Minibinder mutations against a 4'-phosphopantetheinyl transferase superfamily protein

The target is a 4'-phosphopantetheinyl transferase superfamily protein from Verrucomicrobiaceae.

Target sequence: MISSSPRRMTPEARFSLMLAHFAFTTPPQPRPHSVLCRILDGRELDEVCPLDLALLTPEERAHYFATYRSGSALALAVRSRAELRWMLSREIGLPPNKVPIAPDRHGKPRCTYPTAEDLDFSVSRAGDCAIIALGEAAGVGVDVEEIIDEEPSDENLDIVFNEAEFRAWACLPALQRRKAFTQAWTIKEAALKANGMGLDGDTHEITVRFDDNGNAVPILPSSRWIFERLEFCPSYAASFMAVTV

Starting binder: MDEVEELEQMLEDTEEELENIDIEDEEEYEDLKEFLEEFIKHLKKKIKWRKKNIPEIVFNVRKGKRLGQRRL

Predicted starting complex, target first:
Amino acid sequence: MISSSPRRMTPEARFSLMLAHFAFTTPPQPRPHSVLCRILDGRELDEVCPLDLALLTPEERAHYFATYRSGSALALAVRSRAELRWMLSREIGLPPNKVPIAPDRHGKPRCTYPTAEDLDFSVSRAGDCAIIALGEAAGVGVDVEEIIDEEPSDENLDIVFNEAEFRAWACLPALQRRKAFTQAWTIKEAALKANGMGLDGDTHEITVRFDDNGNAVPILPSSRWIFERLEFCPSYAASFMAVTV
Amino acid sequence: MDEVEELEQMLEDTEEELENIDIEDEEEYEDLKEFLEEFIKHLKKKIKWRKKNIPEIVFNVRKGKRLGQRRL
């Protein structure tokens, strides 16, 4: 067991040394061509957990404390990053805080470890929810949004819909429009993340249609694209998309 | 071993270490004891959080096929 010396070490650094001492070195168990989606419930997270901080790098800790104002939002952001690092750690066999994560040229975070070439992941947070998708694919994207109690603004409608999509959406019964808009938003965001390019403001590359129940459904460009609606809570819309290798 | 089982093993190992601290210096003893007690506290909270139903969905992306949904 690692002692408390030196005494001036921060609590998260002490926790990190303790976790490294126990060594979570389970050999990677390959799941070829599989993606795991994990949905995290943040409702009871009211403060940052030091164990979560211990799984992060010092730079990440500084980023999250500088970026998030509320204790609950910060706690969920830190928990979701820690969970991602743990999931990656189990895939590649490095301690969580040693997994190399860096943004690509479009700003999407990537695991840069040499044997992780086909490993991709996506994280999304909204309200009290976080979703992590991770696995072997050419691209992985996930997005979650709260279904708000208000009509979408004209600005948001222009961001999300092309003209044909807007006309179809506007023809939906009024009670279905909020959910359908939010669903379309998550589809397009997830698609952008799965594509890996981070197209500047162009959410129109994946188009949507609306099914007989008024749910938004992507029109997939090819058989390489995978879509799944993630249904776990009626207050949220969430979409998973992936591109096969 | 799943992630809950790994955390539970870590908790058991840490509790054993707390009971078996072998340090003669009183100040070092109390510092380590306080650290281990705090670590145990947070382990128990995280284990409780993970035992809640957390949906986990696995897809086979080559075939576009959902393989199953699990709880952690």

All structures and binding effects here are computed rather than measured, so they may be mistaken.

1. With Phe59→Val and Arg70→Gln, the binder is predicted to bind about as tightly as the starting design, which remains the running best. Val59 keeps the backbone hydrogen bond to target Val35 and the packing against Glu228 and Phe240, but loses Cys37. Gln70 removes a positive charge near target Arg31. A smaller hydrophobic residue seems tolerable at 59, though the two effects could cancel.

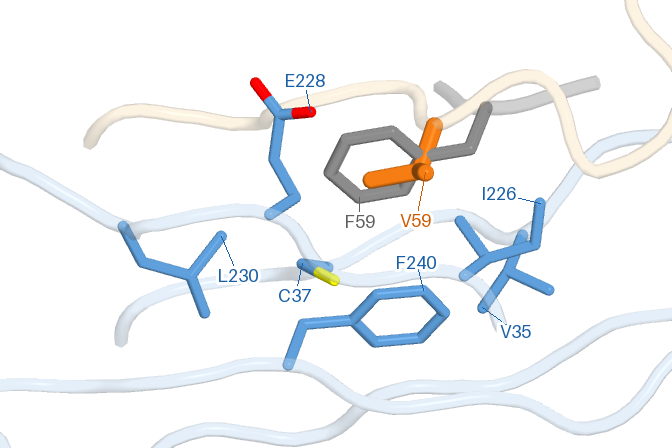
Phe59→Val, with the old side chain gray, the new one orange, and target residues including Val35, Cys37 and Phe240 blue. Here and below, any dashes link polar atoms that lie close in one sampled model; the description keeps to bonds found in a majority of the models.

2. Ile57→Tyr with Phe59→Asp is a large loss for predicted binding. The original residues pair their backbones with target Cys37 and Val35, whereas the variant cannot be placed reliably. Burying a carboxylate beside target Phe240 is a plausible cause, but Tyr57 may contribute.

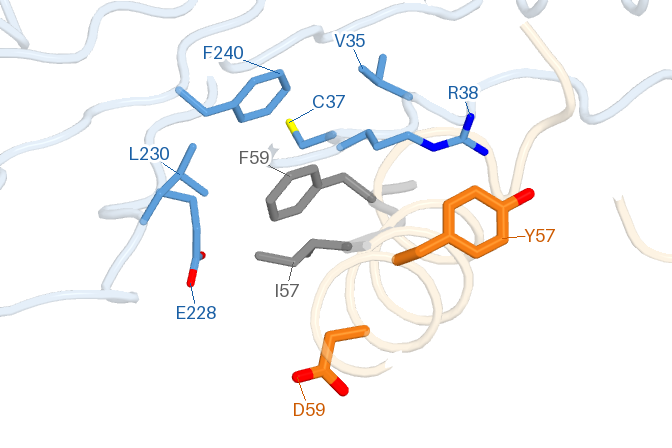
Ile57→Tyr and Phe59→Asp overlaid on the earlier pose, near target Val35, Cys37 and Phe240.

3. Applied to the running best, Leu7→Lys and Glu17→Asp strongly disfavor modelled binding. Binder Leu7 rests against target Trp86, while Glu17 only grazes the target's Met1. The variant has no dependable pose, but putting a charge into that hydrophobic contact looks the likelier problem.

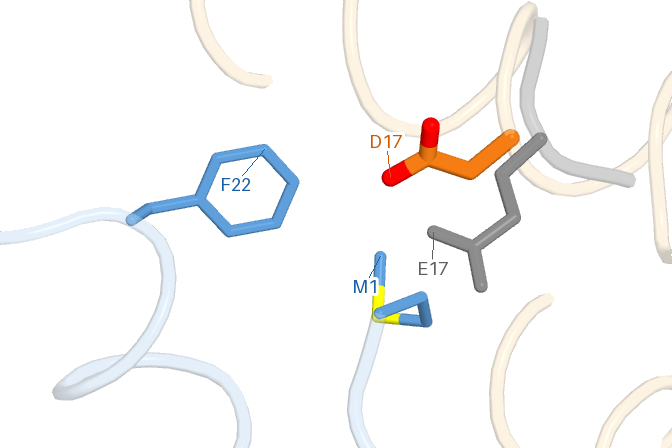
Glu17→Asp overlaid on the earlier pose, with target Met1 and Phe22.

4. What Met1→Glu and Phe35→Tyr produce is essentially unaltered predicted binding. Position 1 trades a backbone hydrogen bond to target Arg90 for a salt bridge to Arg38. Tyr35 keeps target Arg14 and Met18, adding Leu17 and a hydrogen bond to the Met18 backbone. Contacts lost by binder Asp31 and Arg62 may offset this, and neither mutation is kept.

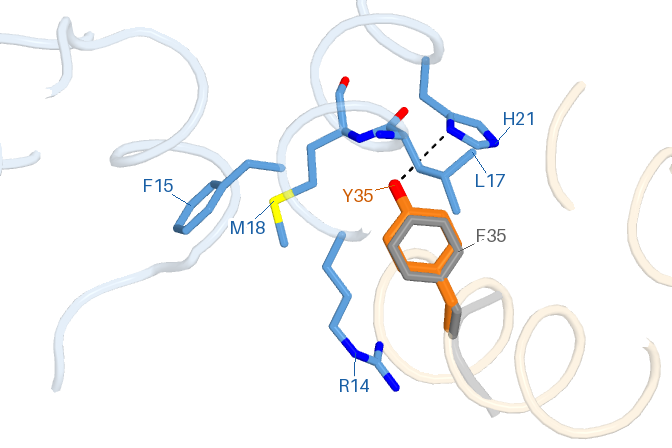
Phe35→Tyr beside target Arg14, Leu17 and Met18.

5. The variant with Glu3→Asp and Trp49→Ala shows reduced binding in the prediction. Asp3 still pairs with target Arg38 but no longer lies against Trp86 and Arg90. Ala49 gives up the indole's packing with target Leu40 and Arg79 and its hydrogen bond to the Asp41 backbone. Either truncation could be responsible.

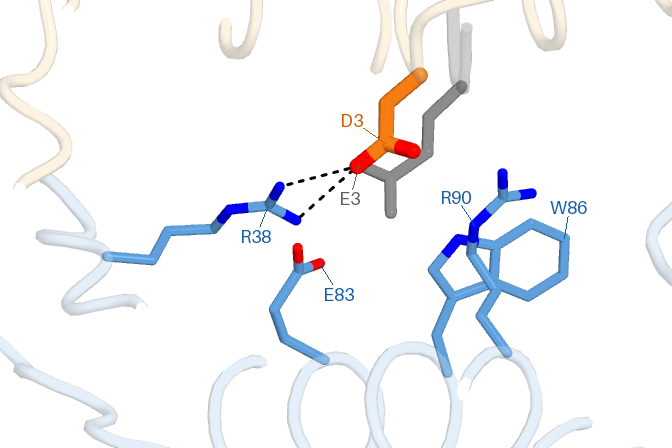
Glu3→Asp among target Arg38, Glu83, Trp86 and Arg90.

6. Put simply, Glu6→Lys, Leu7→Tyr and Val61→Ile are expected to make this binder stick less tightly. Lys6 exchanges a salt bridge to target Arg90 for contacts with Phe22 and Thr26, and Tyr7 only skims target Trp86. Ile61 adds target Ser34, Ile226 and Thr244, apparently too little to compensate.

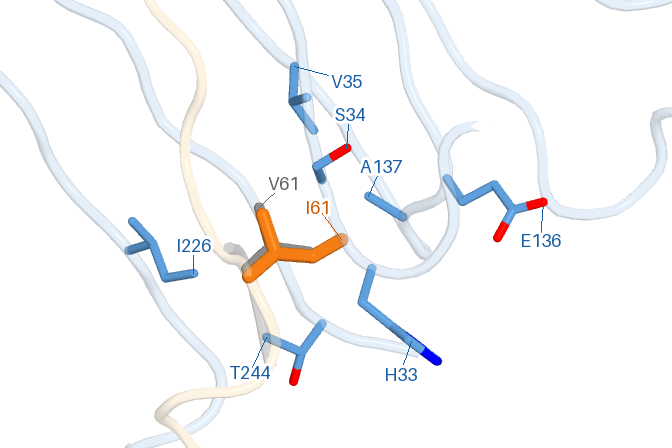
Val61→Ile near target His33, Val35, Ile226 and Thr244.

7. With Arg50→Phe and Phe59→Glu, the binder is predicted to bind far less tightly. No trustworthy pose emerges. Phe50 cannot reproduce arginine's salt bridge to target Glu83, and Glu59 would put an acid beside target Glu228 and Phe240. As in step 2, charge at 59 is a suspect.

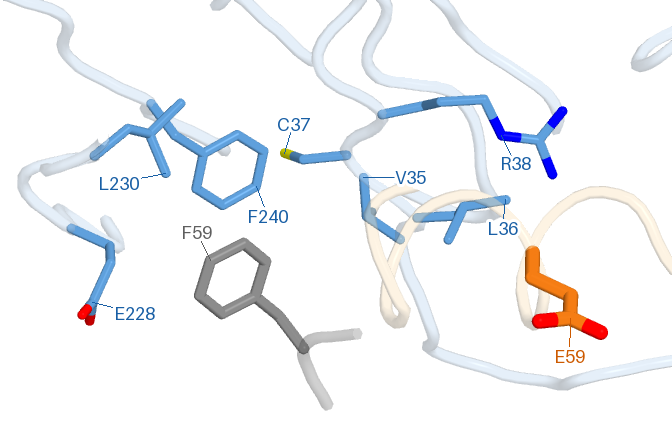
Phe59→Glu overlaid on the earlier pose, near target Cys37, Glu228 and Phe240.

8. Met10→Trp with Arg70→Trp is a loss for computed binding. Met10 lies against target Phe22 and Phe24, while Trp10 meets His21 and Phe22. Trp70 removes the charge near target Arg31 but finds no lasting partner. The indole may be too bulky at 10, though the contacts don't settle this.

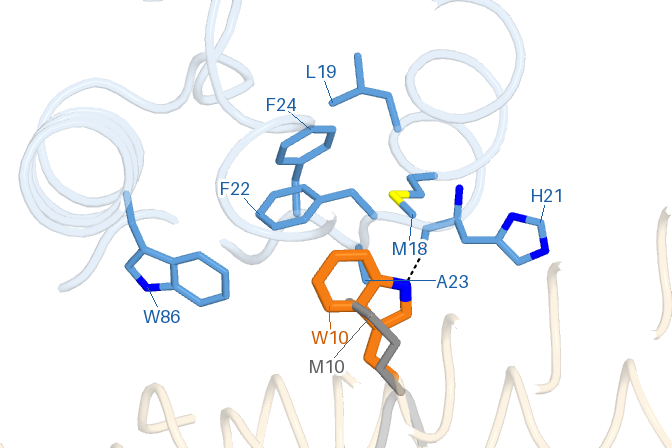
Met10→Trp beside target His21, Phe22 and Phe24.

9. Applied to the running best, Met10→Ala and Glu28→Asp favor predicted binding, and both carry forward. Asp28 forms a salt bridge to target Arg7 that glutamate lacked. The pose shifts, bringing binder Glu6, Leu7 and Glu17 against target Trp86, Phe22 and His21, respectively, at the cost of an Arg90 salt bridge and some Leu51 packing. Ala10 touches the same residues as Trp10 did, so its advantage, if any, may be letting the helix settle closer.

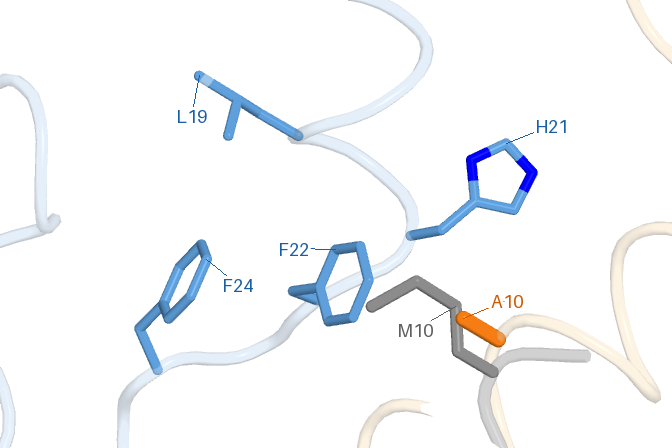
Met10→Ala beside target Leu19, His21, Phe22 and Phe24.

10. What Ile54→Val and Asn60→Asp produce is tighter modelled binding and a new running best. Position 54 switches from target Ile39 to Arg38, while position 60 remains peripheral. The pose moves again, with binder Met1 and Glu6 gaining hydrogen bonds to target Thr25. That may matter more than the local contacts, which explain little.

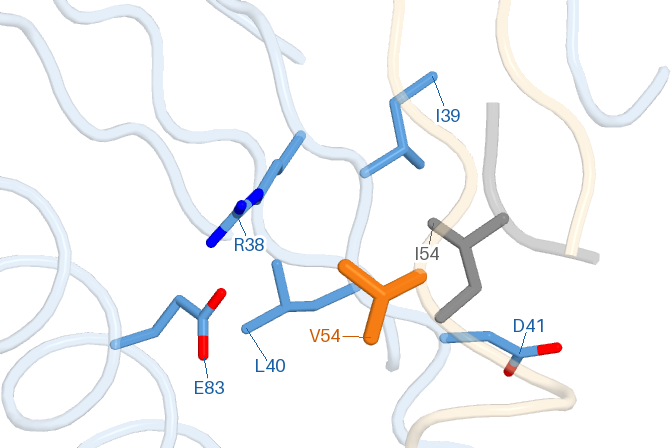
Ile54→Val alongside target Arg38, Ile39 and Leu40.

11. The variant with Glu3→Asp and Glu34→Ala shows reduced predicted binding. Asp3 keeps salt bridges to target Arg38 and Arg90 and gains a hydrogen bond to Trp86, but loses Arg90 packing. Ala34 drops a marginal contact with target Arg14, and hydrogen bonds to target Thr25 and His33 disappear elsewhere. With step 5, this suggests glutamate's reach suits position 3, though neither step isolates it.

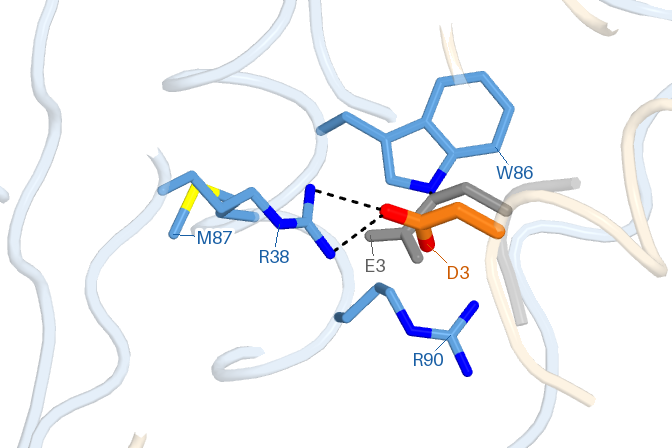
Glu3→Asp near target Arg38, Trp86 and Arg90.

12. Put simply, Phe59→Asn and Arg62→Ala are expected to make the binder stick much less tightly. Its placement becomes uncertain. Asn59 offers a polar amide where a ring met target Glu228 and Phe240, and Ala62 cannot supply arginine's hydrogen bond to target His33. Even uncharged polarity may be unwelcome at 59.

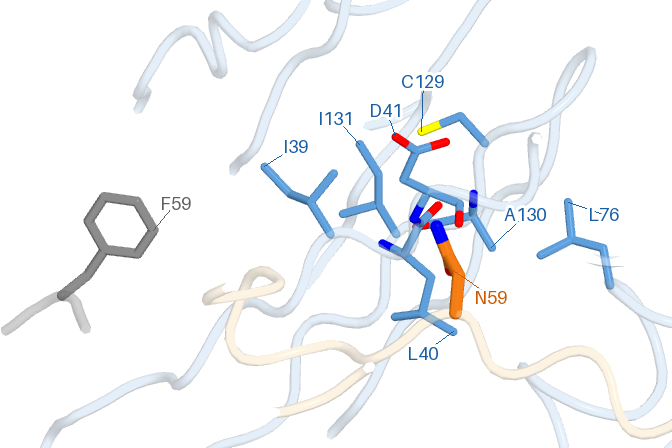
Phe59→Asn, drawn with target residues including Ile39, Leu40 and Asp41.

13. With Glu17→Tyr and Arg50→Met, the binder is predicted to bind less tightly. Tyr17 loses the hydrogen bond and packing with target His21. Met50 relieves likely repulsion from target Arg38 but forfeits the Glu83 salt bridge. Either lost polar interaction could account for the decline.

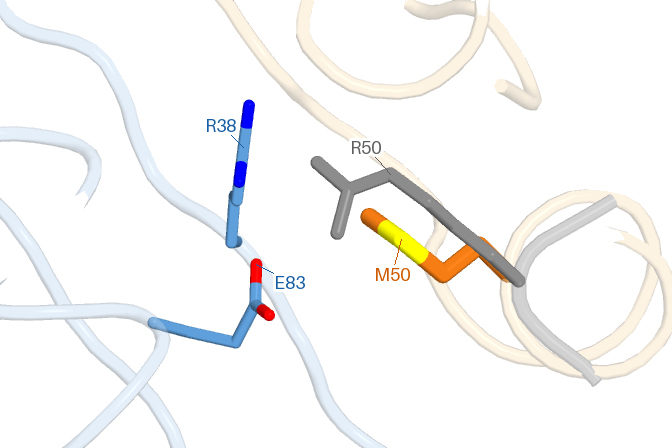
Arg50→Met with target Arg38 and Glu83.

14. Together, Glu38→Phe, Arg50→Leu and Pro55→Ile are a gain for computed binding, and all enter the running best. Binder position 38, previously without a stable contact, now covers target Met18 and Pro50, a natural surface for an aromatic ring. Leu50 loses the salt bridge to target Glu83, but binder Lys46 picks it up, which may distinguish this from step 13. Ile55 retains backbone pairing with target Ile39. The individual contributions cannot be separated.

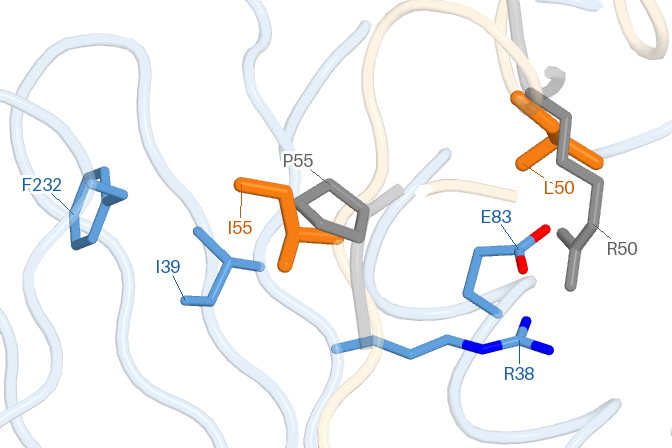
Pro55→Ile and Arg50→Leu near target Arg38, Ile39 and Glu83.

15. Applied to the running best, Phe38→Trp, Val54→Tyr and Val58→Trp disfavor predicted binding. Each adds contacts: Trp38 reaches target Arg14, Tyr54 hydrogen-bonds to target Arg38, and Trp58 lies against target Arg31 and Leu36. However, binder Met1 and Glu6 lose hydrogen bonds, so the extra bulk may disturb the seating of the first helix.

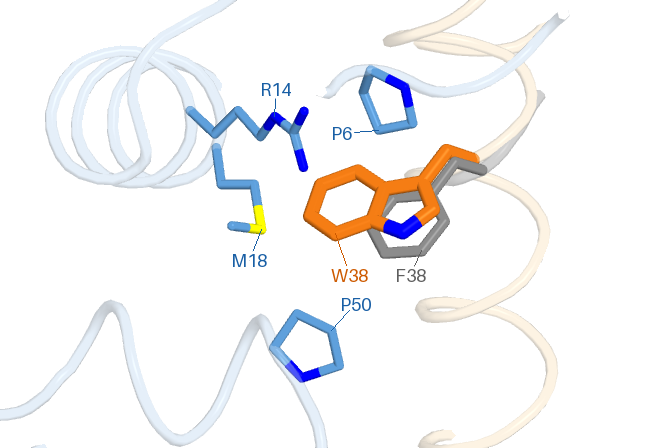
Phe38→Trp among target Arg14, Met18 and Pro50.

The best design overall comes from step 14 and is predicted to bind far better than the start. It carries Met10→Ala, Glu28→Asp, Glu38→Phe, Arg50→Leu, Ile54→Val, Pro55→Ile and Asn60→Asp.

Final binder: MDEVEELEQALEDTEEELENIDIEDEEDYEDLKEFLEFFIKHLKKKIKWLKKNVIEIVFDVRKGKRLGQRRL

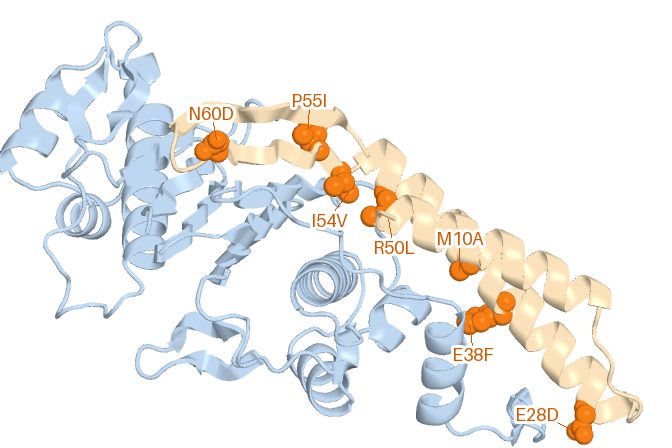
The final complex, with the target pale blue, the binder pale orange and side chains that differ from the start as orange spheres.

The predictions favor a binder whose residues 55, 57, 59 and 61 pair, backbone to backbone, with target Ile39, Cys37, Val35 and His33. Side-chain preferences are inferences, since every step combines mutations. Binder position 59 appears to need a hydrophobic group: Phe fits and Val seems tolerated, while every variant with Asp, Glu or Asn there fares far worse.

On the binder's helices, the favored set is Leu7 against target Phe22 and Trp86, a small Ala10 by target His21, Phe35 and Phe38 around target Met18, and Trp49 over target Leu40 and Arg79. Polar support comes from binder Glu3, Glu6 and Glu17, meeting target Arg38, Thr25 and His21, respectively, and from binder Lys46, bridging target Asp52 and Glu83. Binder Asp28's salt bridge does not persist in the final complex.

The predictions argue against shortening binder Glu3, putting Lys or Tyr at 7, leaving target Glu83 without a positive partner, or adding several bulky aromatics merely to make more contacts.